# Mutating a minibinder against a GIY-YIG domain-containing protein

The target is a GIY-YIG domain-containing protein from Alphaproteobacteria.

Target sequence: MLLAGGFEHTADWVLVSGDLRPSEVLPKRRGVYAFMKDDDALYVGVATMGLAKRLYFYGRPGVTQRTSQRIGAALKAELEAGATIRIFTASPPDLEWNGLPVAGDAGLELGLIQTFRPPWNLRSSKAASSPGSL

Starting binder sequence: NKELEKIIKIIRSRIDILTELLYLFDIEGDDERRRGLSREERKIDEIISDIIMDEIHINRPLLDFVIFLYKASQ

A model of the two together, with the target as the first chain:
């Protein structure tokens, strides 16, 4: 609900013959995204080179893309367990402070991580955790 | 059907090649911004990677459709 104040429900994560994909083509523009299970934000991220490209990698991560591998696997596990995971996106404008540029999407991402502490956002959401995941 | 199998292989290979090209860009680097590129170089990378992503988006539903035809022909 609070994400509706500037976020749009742009797509759902789906499995198509075992392949993880968004249900809709996402916009090219840069922005912030959140993966929502019911009212819980599981993950928040920013796509500085574009939402469509960034989210594509969660379904087709490269061998060195550890975050995409980890989050992609978590998404698949939730979908296989029957969960619905919604993709919310927003593209806030850049701001300024005394004429100096401020990245609106990076600032919004940070604010959402600090507010919601999504469980899949590792270092920013859990300072006391051991780095036990590899 | 041998013609449908050939078409599936071509489209699948095209998507795989485009995906490999897309990996060359620091798109996941939303977690660690690249510092070695100028602003112009980042803009060019964005344009080129958008073109690659557009080609993937064209080819994916085409592949899905040809696979559907192949399964219907069994």
């Amino acid at each position: 609900m609070l994400l509706a104040g500037g976020f749009e429900h742009t797509a759902d994560w789906v499995l198509v013959s075992g392949d993880l994909r968004p249900s809709e083509v996402l916009p090219k523009r840069r922005g912030v995204y959140a993966f929502m299970k019911d009212d819980d934000a599981l993950y928040v991220g920013v796509a500085t080179m574009g939402l469509a490209k960034r989210l594509y990698f969660y379904g087709r991560p490269g061998v060195t893309q550890r975050t995409s591998q980890r989050i992609g696997a978590a998404l698949k596990a939730e979908l296989e367990a029957g969960a619905t995971i919604r993709i919310f996106t927003a593209s806030p404008p850049d701001l300024e402070w005394n004429g100096l540029p401020v990245a609106g999407d990076a600032g919004l991402e940070l604010g959402l991580i600090q507010t919601f502490r999504p469980p899949w956002n590792l270092r920013s959401s859990k300072a006391a955790s051991s780095p036990g995941s590899l | 059907n041998k013609e449908l199998e050939k078409i599936i292989k071509i489209i699948r290979s095209r998507i795989d090649i485009l995906t490999e090209l897309l990996y060359l860009f620091d798109i996941e680097g939303d977690d660690e911004r690249r510092r070695g590129l100028s602003r112009e170089e980042r803009k060019i990378d964005e344009i080129i990677s958008d073109i690659i992503m557009d080609e993937i988006h064209i080819n994916r539903p085409l592949l899905d459709f040809v696979i559907f035809l192949y399964k219907a022909s069994q």

All structures and binding changes here are computed predictions, not laboratory measurements.

## Design 1: L to V at position 22, I to F at position 27

Problem: What happens if binder L22 in helix 1 shrinks while loop residue I27 grows?

Solution: The calculation strongly disfavors this, so the starting binder remains the parent sequence. L22 originally rests against target Y56 and F57, and I27 against target M49, K53, R54 and F57. The mutant cannot be placed reliably, leaving the cause unresolved.

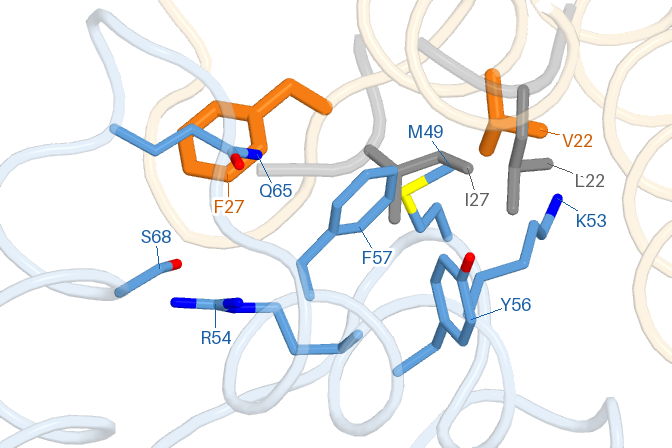
L to V at position 22 and I to F at position 27, with old side chains gray, new ones orange, and target residues including M49, Y56 and F57 blue. In every panel, a dashed line is a polar contact in that particular model; the discussion ignores those that don't recur across predictions.

## Design 2: L to V at position 22, M to F at position 53

Problem: How does that valine fare alongside a new aromatic ring in helix 2?

Solution: It is far inferior by the score. Binder M53 normally meets target K53 and Y56, so both mutations may disturb packing around that tyrosine. The new contacts are uncertain.

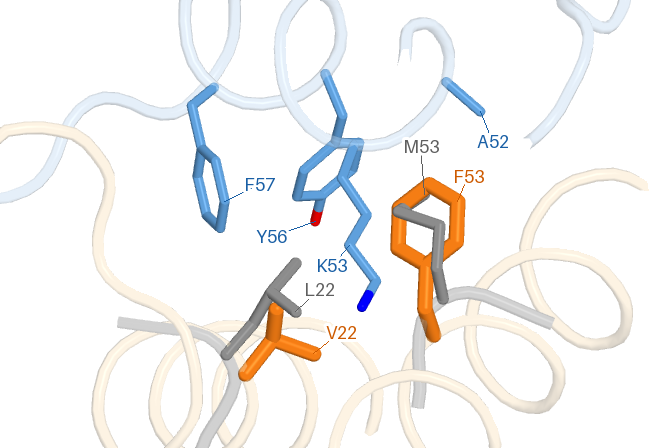
L to V at position 22 and M to F at position 53, with target K53, Y56 and F57.

## Design 3: D to A at position 45, E to K at position 46

Problem: What if helix 2 trades two acids for alanine and lysine?

Solution: The pair is predicted to boost binding and enters the parent sequence. Binder K46 keeps E46's contact with target M49 and hydrogen-bonds to the target K28 backbone, despite lying near positive target K53. Position 45 still only grazes target M49. Elsewhere, binder Y23 gains a hydrogen bond to the target P61 backbone.

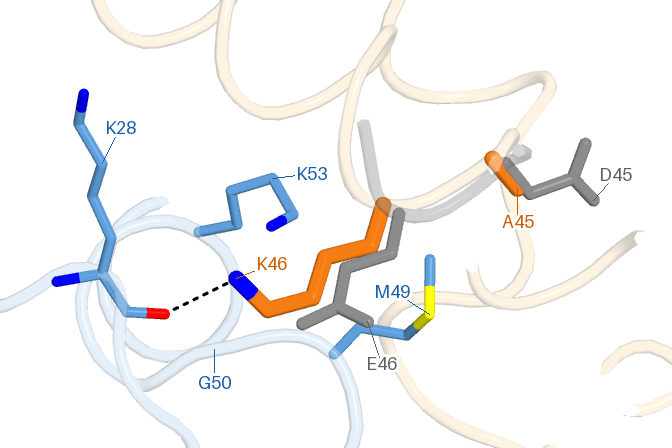
D to A at position 45 and E to K at position 46, with target K28, M49 and K53.

## Design 4: G to A at position 29, K to E at position 46

Problem: Suppose glutamate returns while a loop glycine becomes alanine. What follows?

Solution: The design is disfavored by the calculation. The new bonds to target K28 and P61 disappear, suggesting that binder K46 helps. Position 29 makes no lasting contact either way, but losing glycine's flexibility could also matter.

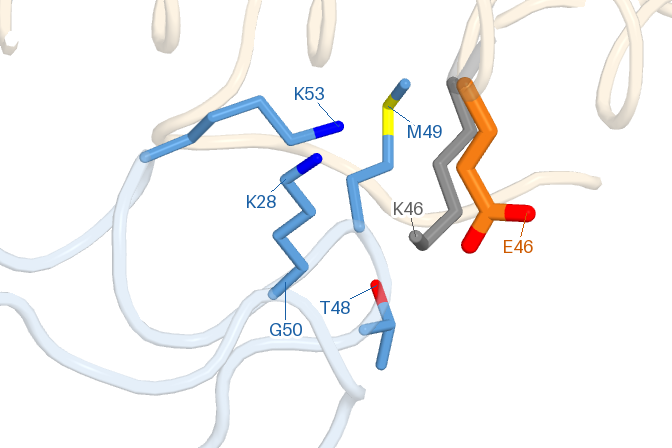
K to E at position 46, with target K28, M49 and K53.

## Design 5: T to W at position 19

Problem: What does a much larger side chain do in helix 1?

Solution: It is predicted to diminish binding sharply. Binder W19 touches target Y56, F57 and R60 but lacks threonine's hydrogen bond to Y56. Binder L22 also loses that tyrosine, perhaps crowded away.

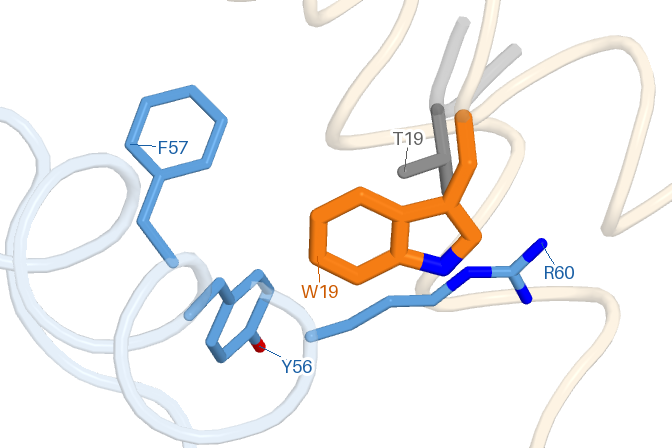
T to W at position 19, with target Y56, F57 and R60.

## Design 6: L to A at position 22, K to P at position 71

Problem: How about trimming the leucine and placing proline late in helix 2?

Solution: By the score this is far inferior, with no dependable binding geometry. Alanine probably cannot cover target Y56 and F57 as leucine does. Binder K71 only brushes target S17, but proline could distort its helix.

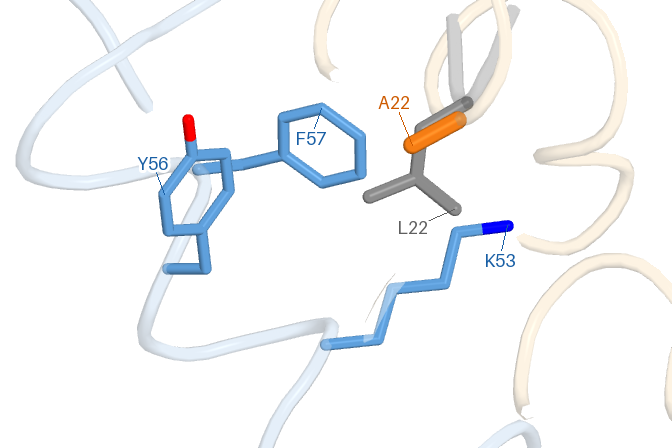
L to A at position 22, with target K53, Y56 and F57.

## Design 7: Y to H at position 23, R to K at position 42

Problem: What comes of a smaller ring in helix 1 and a charge-preserving swap in helix 2?

Solution: Predicted binding diminishes. Binder H23 retains target F57, G62 and the R60 backbone bond, but loses tyrosine's contacts with target P61 and Q65, plausibly through shorter reach. Position 42 gives up a faint contact with target M49.

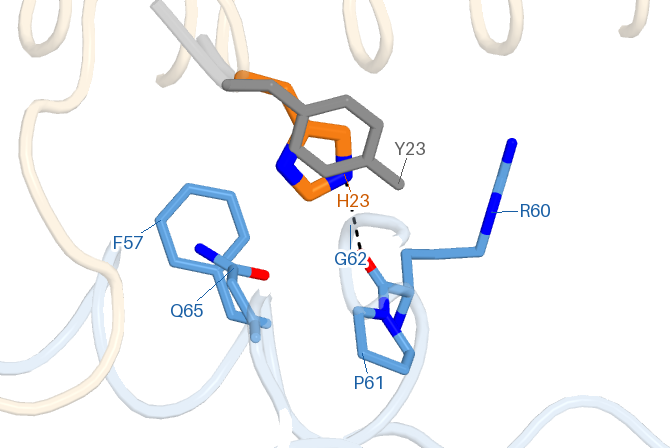
Y to H at position 23, with target F57, R60, P61 and Q65.

## Design 8: A to I at position 45

Problem: Does a larger hydrophobic residue here in helix 2 matter?

Solution: The calculation favors it, and I45 joins the parent sequence. Its own contacts do not explain why, since it still only skims target M49. The binder shifts: L22 reaches target K53, and D26 meets target F57 and hydrogen-bonds to Q65, while binder I27 leaves target K53 and F57.

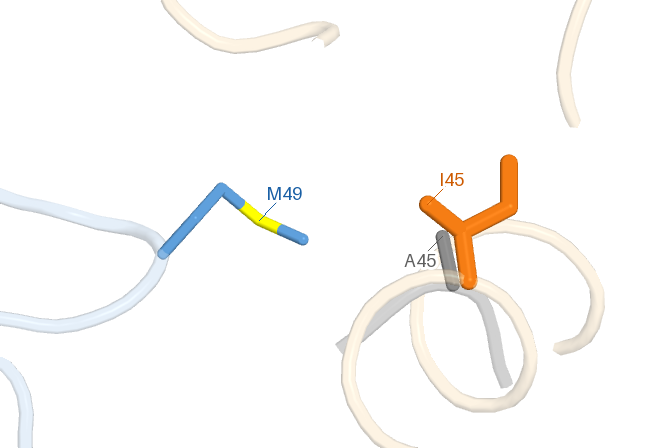
A to I at position 45, with target M49.

## Design 9: Y to D at position 23, I to R at position 45, D to Y at position 50, R to S at position 60

Problem: What if charges change across both helices?

Solution: The result is heavily disfavored by the calculation, and its placement is uncertain. It removes both binder Y23's ring, which lies against target F57 and P61, and binder D50's salt bridge to target K53. Either could be costly.

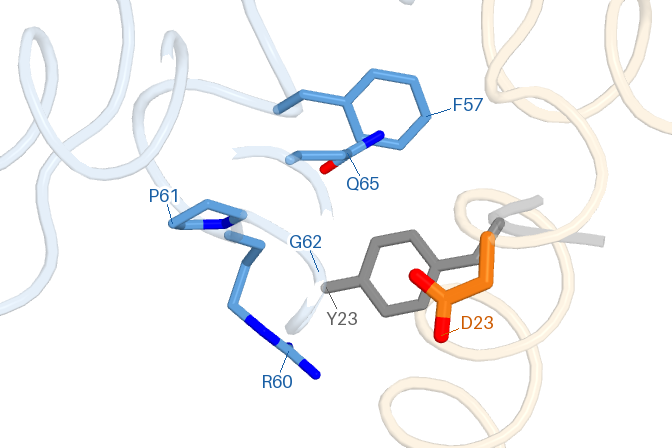
Y to D at position 23, overlaid on the parent's pose, with target F57, R60 and P61.

## Design 10: I to V at position 27, E to R at position 28, I to F at position 45, M to A at position 53

Problem: How does a charge reversal in the loop combine with three size changes?

Solution: Predicted binding diminishes steeply, and no trustworthy arrangement emerges. In the parent, binder E28 hydrogen-bonds to target T48 and M49, while M53 nestles against target A52, K53 and Y56. Arginine and alanine may fill those roles poorly, though no mutation is isolated.

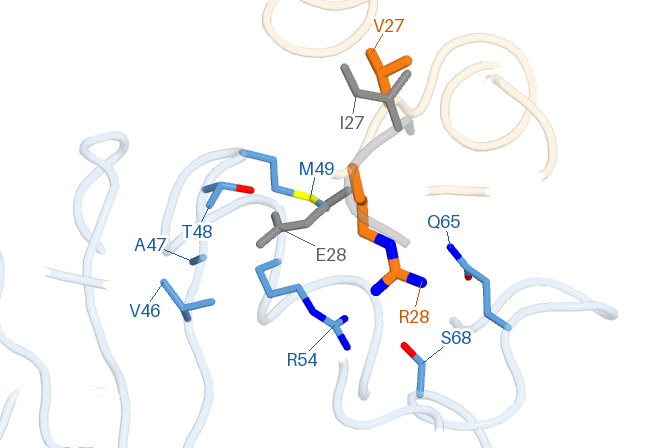
I to V at position 27 and E to R at position 28, with target T48, M49 and R54.

## Design 11: I to A at position 56

Problem: What does shortening this helix 2 side chain do?

Solution: The design is far inferior by the score. Alanine still touches target Y56, but binder Y23 loses its bonds to the target R60 and P61 backbone. Isoleucine's bulk may help hold the binder in register.

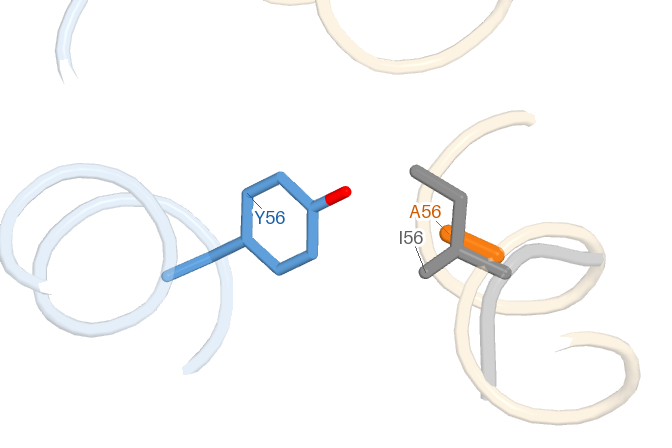
I to A at position 56, with target Y56.

## Design 12: I to L at position 15, E to Q at position 28, R to W at position 60, D to G at position 64

Problem: What if three charged residues turn neutral, alongside a conservative helix 1 mutation?

Solution: The calculation strongly disfavors the set. Binder W60 lies against target R21, P22 and Y56, but binder D64's salt bridge to R21 is gone. Binder Q28 bonds to the target backbone at V46 and T48 instead of T48 and M49, and position 15 stays marginal. Losing the acids may outweigh the added packing.

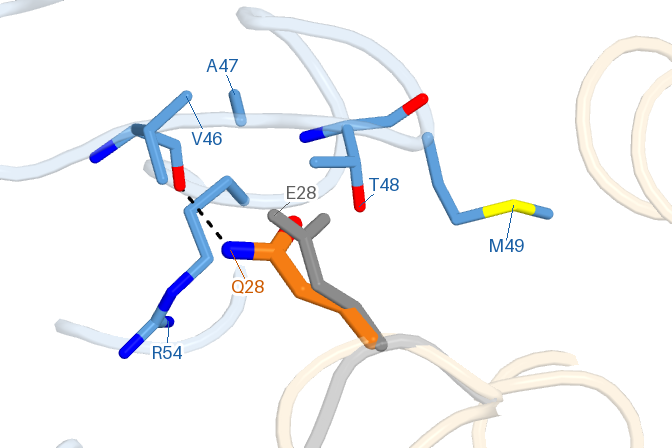
E to Q at position 28, with target V46, T48 and M49.

## Design 13: Y to W at position 23

Problem: How does a larger ring fare here in helix 1?

Solution: Predicted binding is essentially unchanged, and the parent sequence keeps tyrosine. Tryptophan preserves contact with target F57, P61 and G62 and the R60 backbone bond, which apparently suffices without the bond to P61.

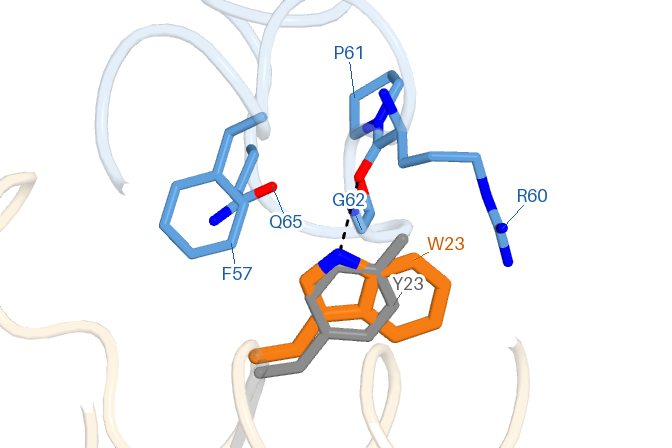
Y to W at position 23, with target F57, R60, P61 and G62.

## Design 14: D to P at position 54

Problem: What follows when proline enters the middle of helix 2?

Solution: It is predicted to diminish binding greatly, leaving no reliable pose. Proline cannot reproduce aspartate's salt bridge to target K28 and, lacking a backbone NH, may also kink the helix.

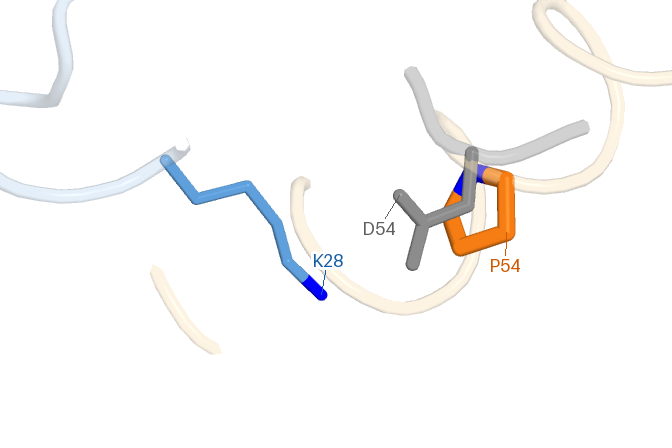
D to P at position 54, overlaid on the parent's pose, with target K28.

## Design 15: I to M at position 56, H to V at position 57

Problem: How do these neighboring hydrophobic replacements in helix 2 compare?

Solution: They are inferior by the score. They still touch target Y56 and V25, respectively, but binder D50 loses its salt bridge to target K53, a possible source of the decline.

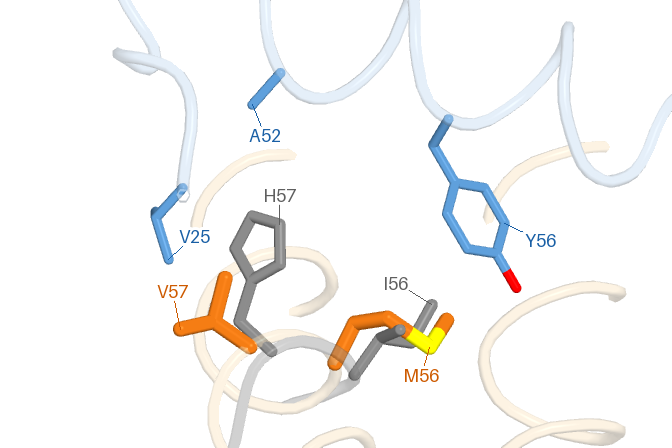
I to M at position 56 and H to V at position 57, with target V25 and Y56.

## Design 16: D to E at position 30, S to T at position 38, H to E at position 57, R to L at position 60

Problem: What if helix 2 becomes more negative, alongside two mild loop mutations?

Solution: The calculation favors this, and all four enter the parent sequence. Binder position 57 trades contact with target V25 for a salt bridge to target K28. Binder L60 removes a positive charge beside target R21. Positions 30 and 38 make no persistent contact, so better charge matching is plausible, though untested alone.

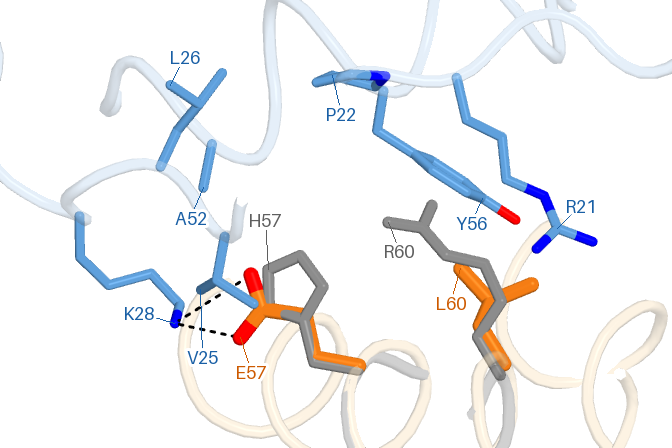
H to E at position 57 and R to L at position 60, with target R21, V25 and K28.

## Design 17: I to F at position 27, S to F at position 49, D to W at position 50, D to H at position 54

Problem: What do rings in the loop and helix 2 bring?

Solution: A large drop in predicted binding follows, with the geometry unresolved. In the parent, binder I27 touches target M49, S49 and D50 bond to target K53, and D54 pairs with target K28. Bulky rings probably suit those lysines less than small polar groups do.

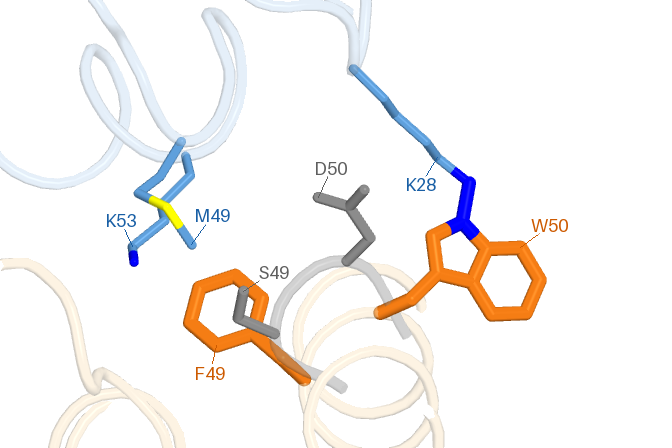
S to F at position 49 and D to W at position 50, with target K28, M49 and K53.

## What the predictions favor

Design 16 is the best overall, far superior to the start by the score, with a confidently predicted interface.

Final sequence: NKELEKIIKIIRSRIDILTELLYLFDIEGEDERRRGLTREERKIIKIISDIIMDEIEINLPLLDFVIFLYKASQ

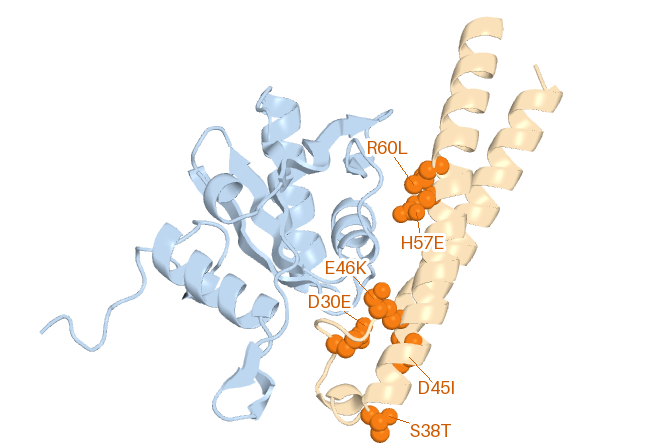
The final complex, with the target pale blue, the binder pale orange and side chains that differ from the start as orange spheres.

The predictions favor close packing around target Y56 and F57, supplied by binder T19, L22, Y23, M53 and I56. Position 19 suits small, hydrogen-bonding threonine, position 23 a large aromatic, and position 56 isoleucine's bulk. Leucine at 22 and methionine at 53 also appear preferred, though they change only in combinations.

Around this patch, binder acids meet target bases: D16 pairs with R60, D50 with K53, D54 and E57 with K28, and D64 with R21. Binder E28 and K46 hydrogen-bond to the target backbone, while I45 seems to help indirectly.

The calculations argue against shrinking the central hydrophobic residues, putting tryptophan at position 19, replacing the interface acids or introducing proline into helix 2.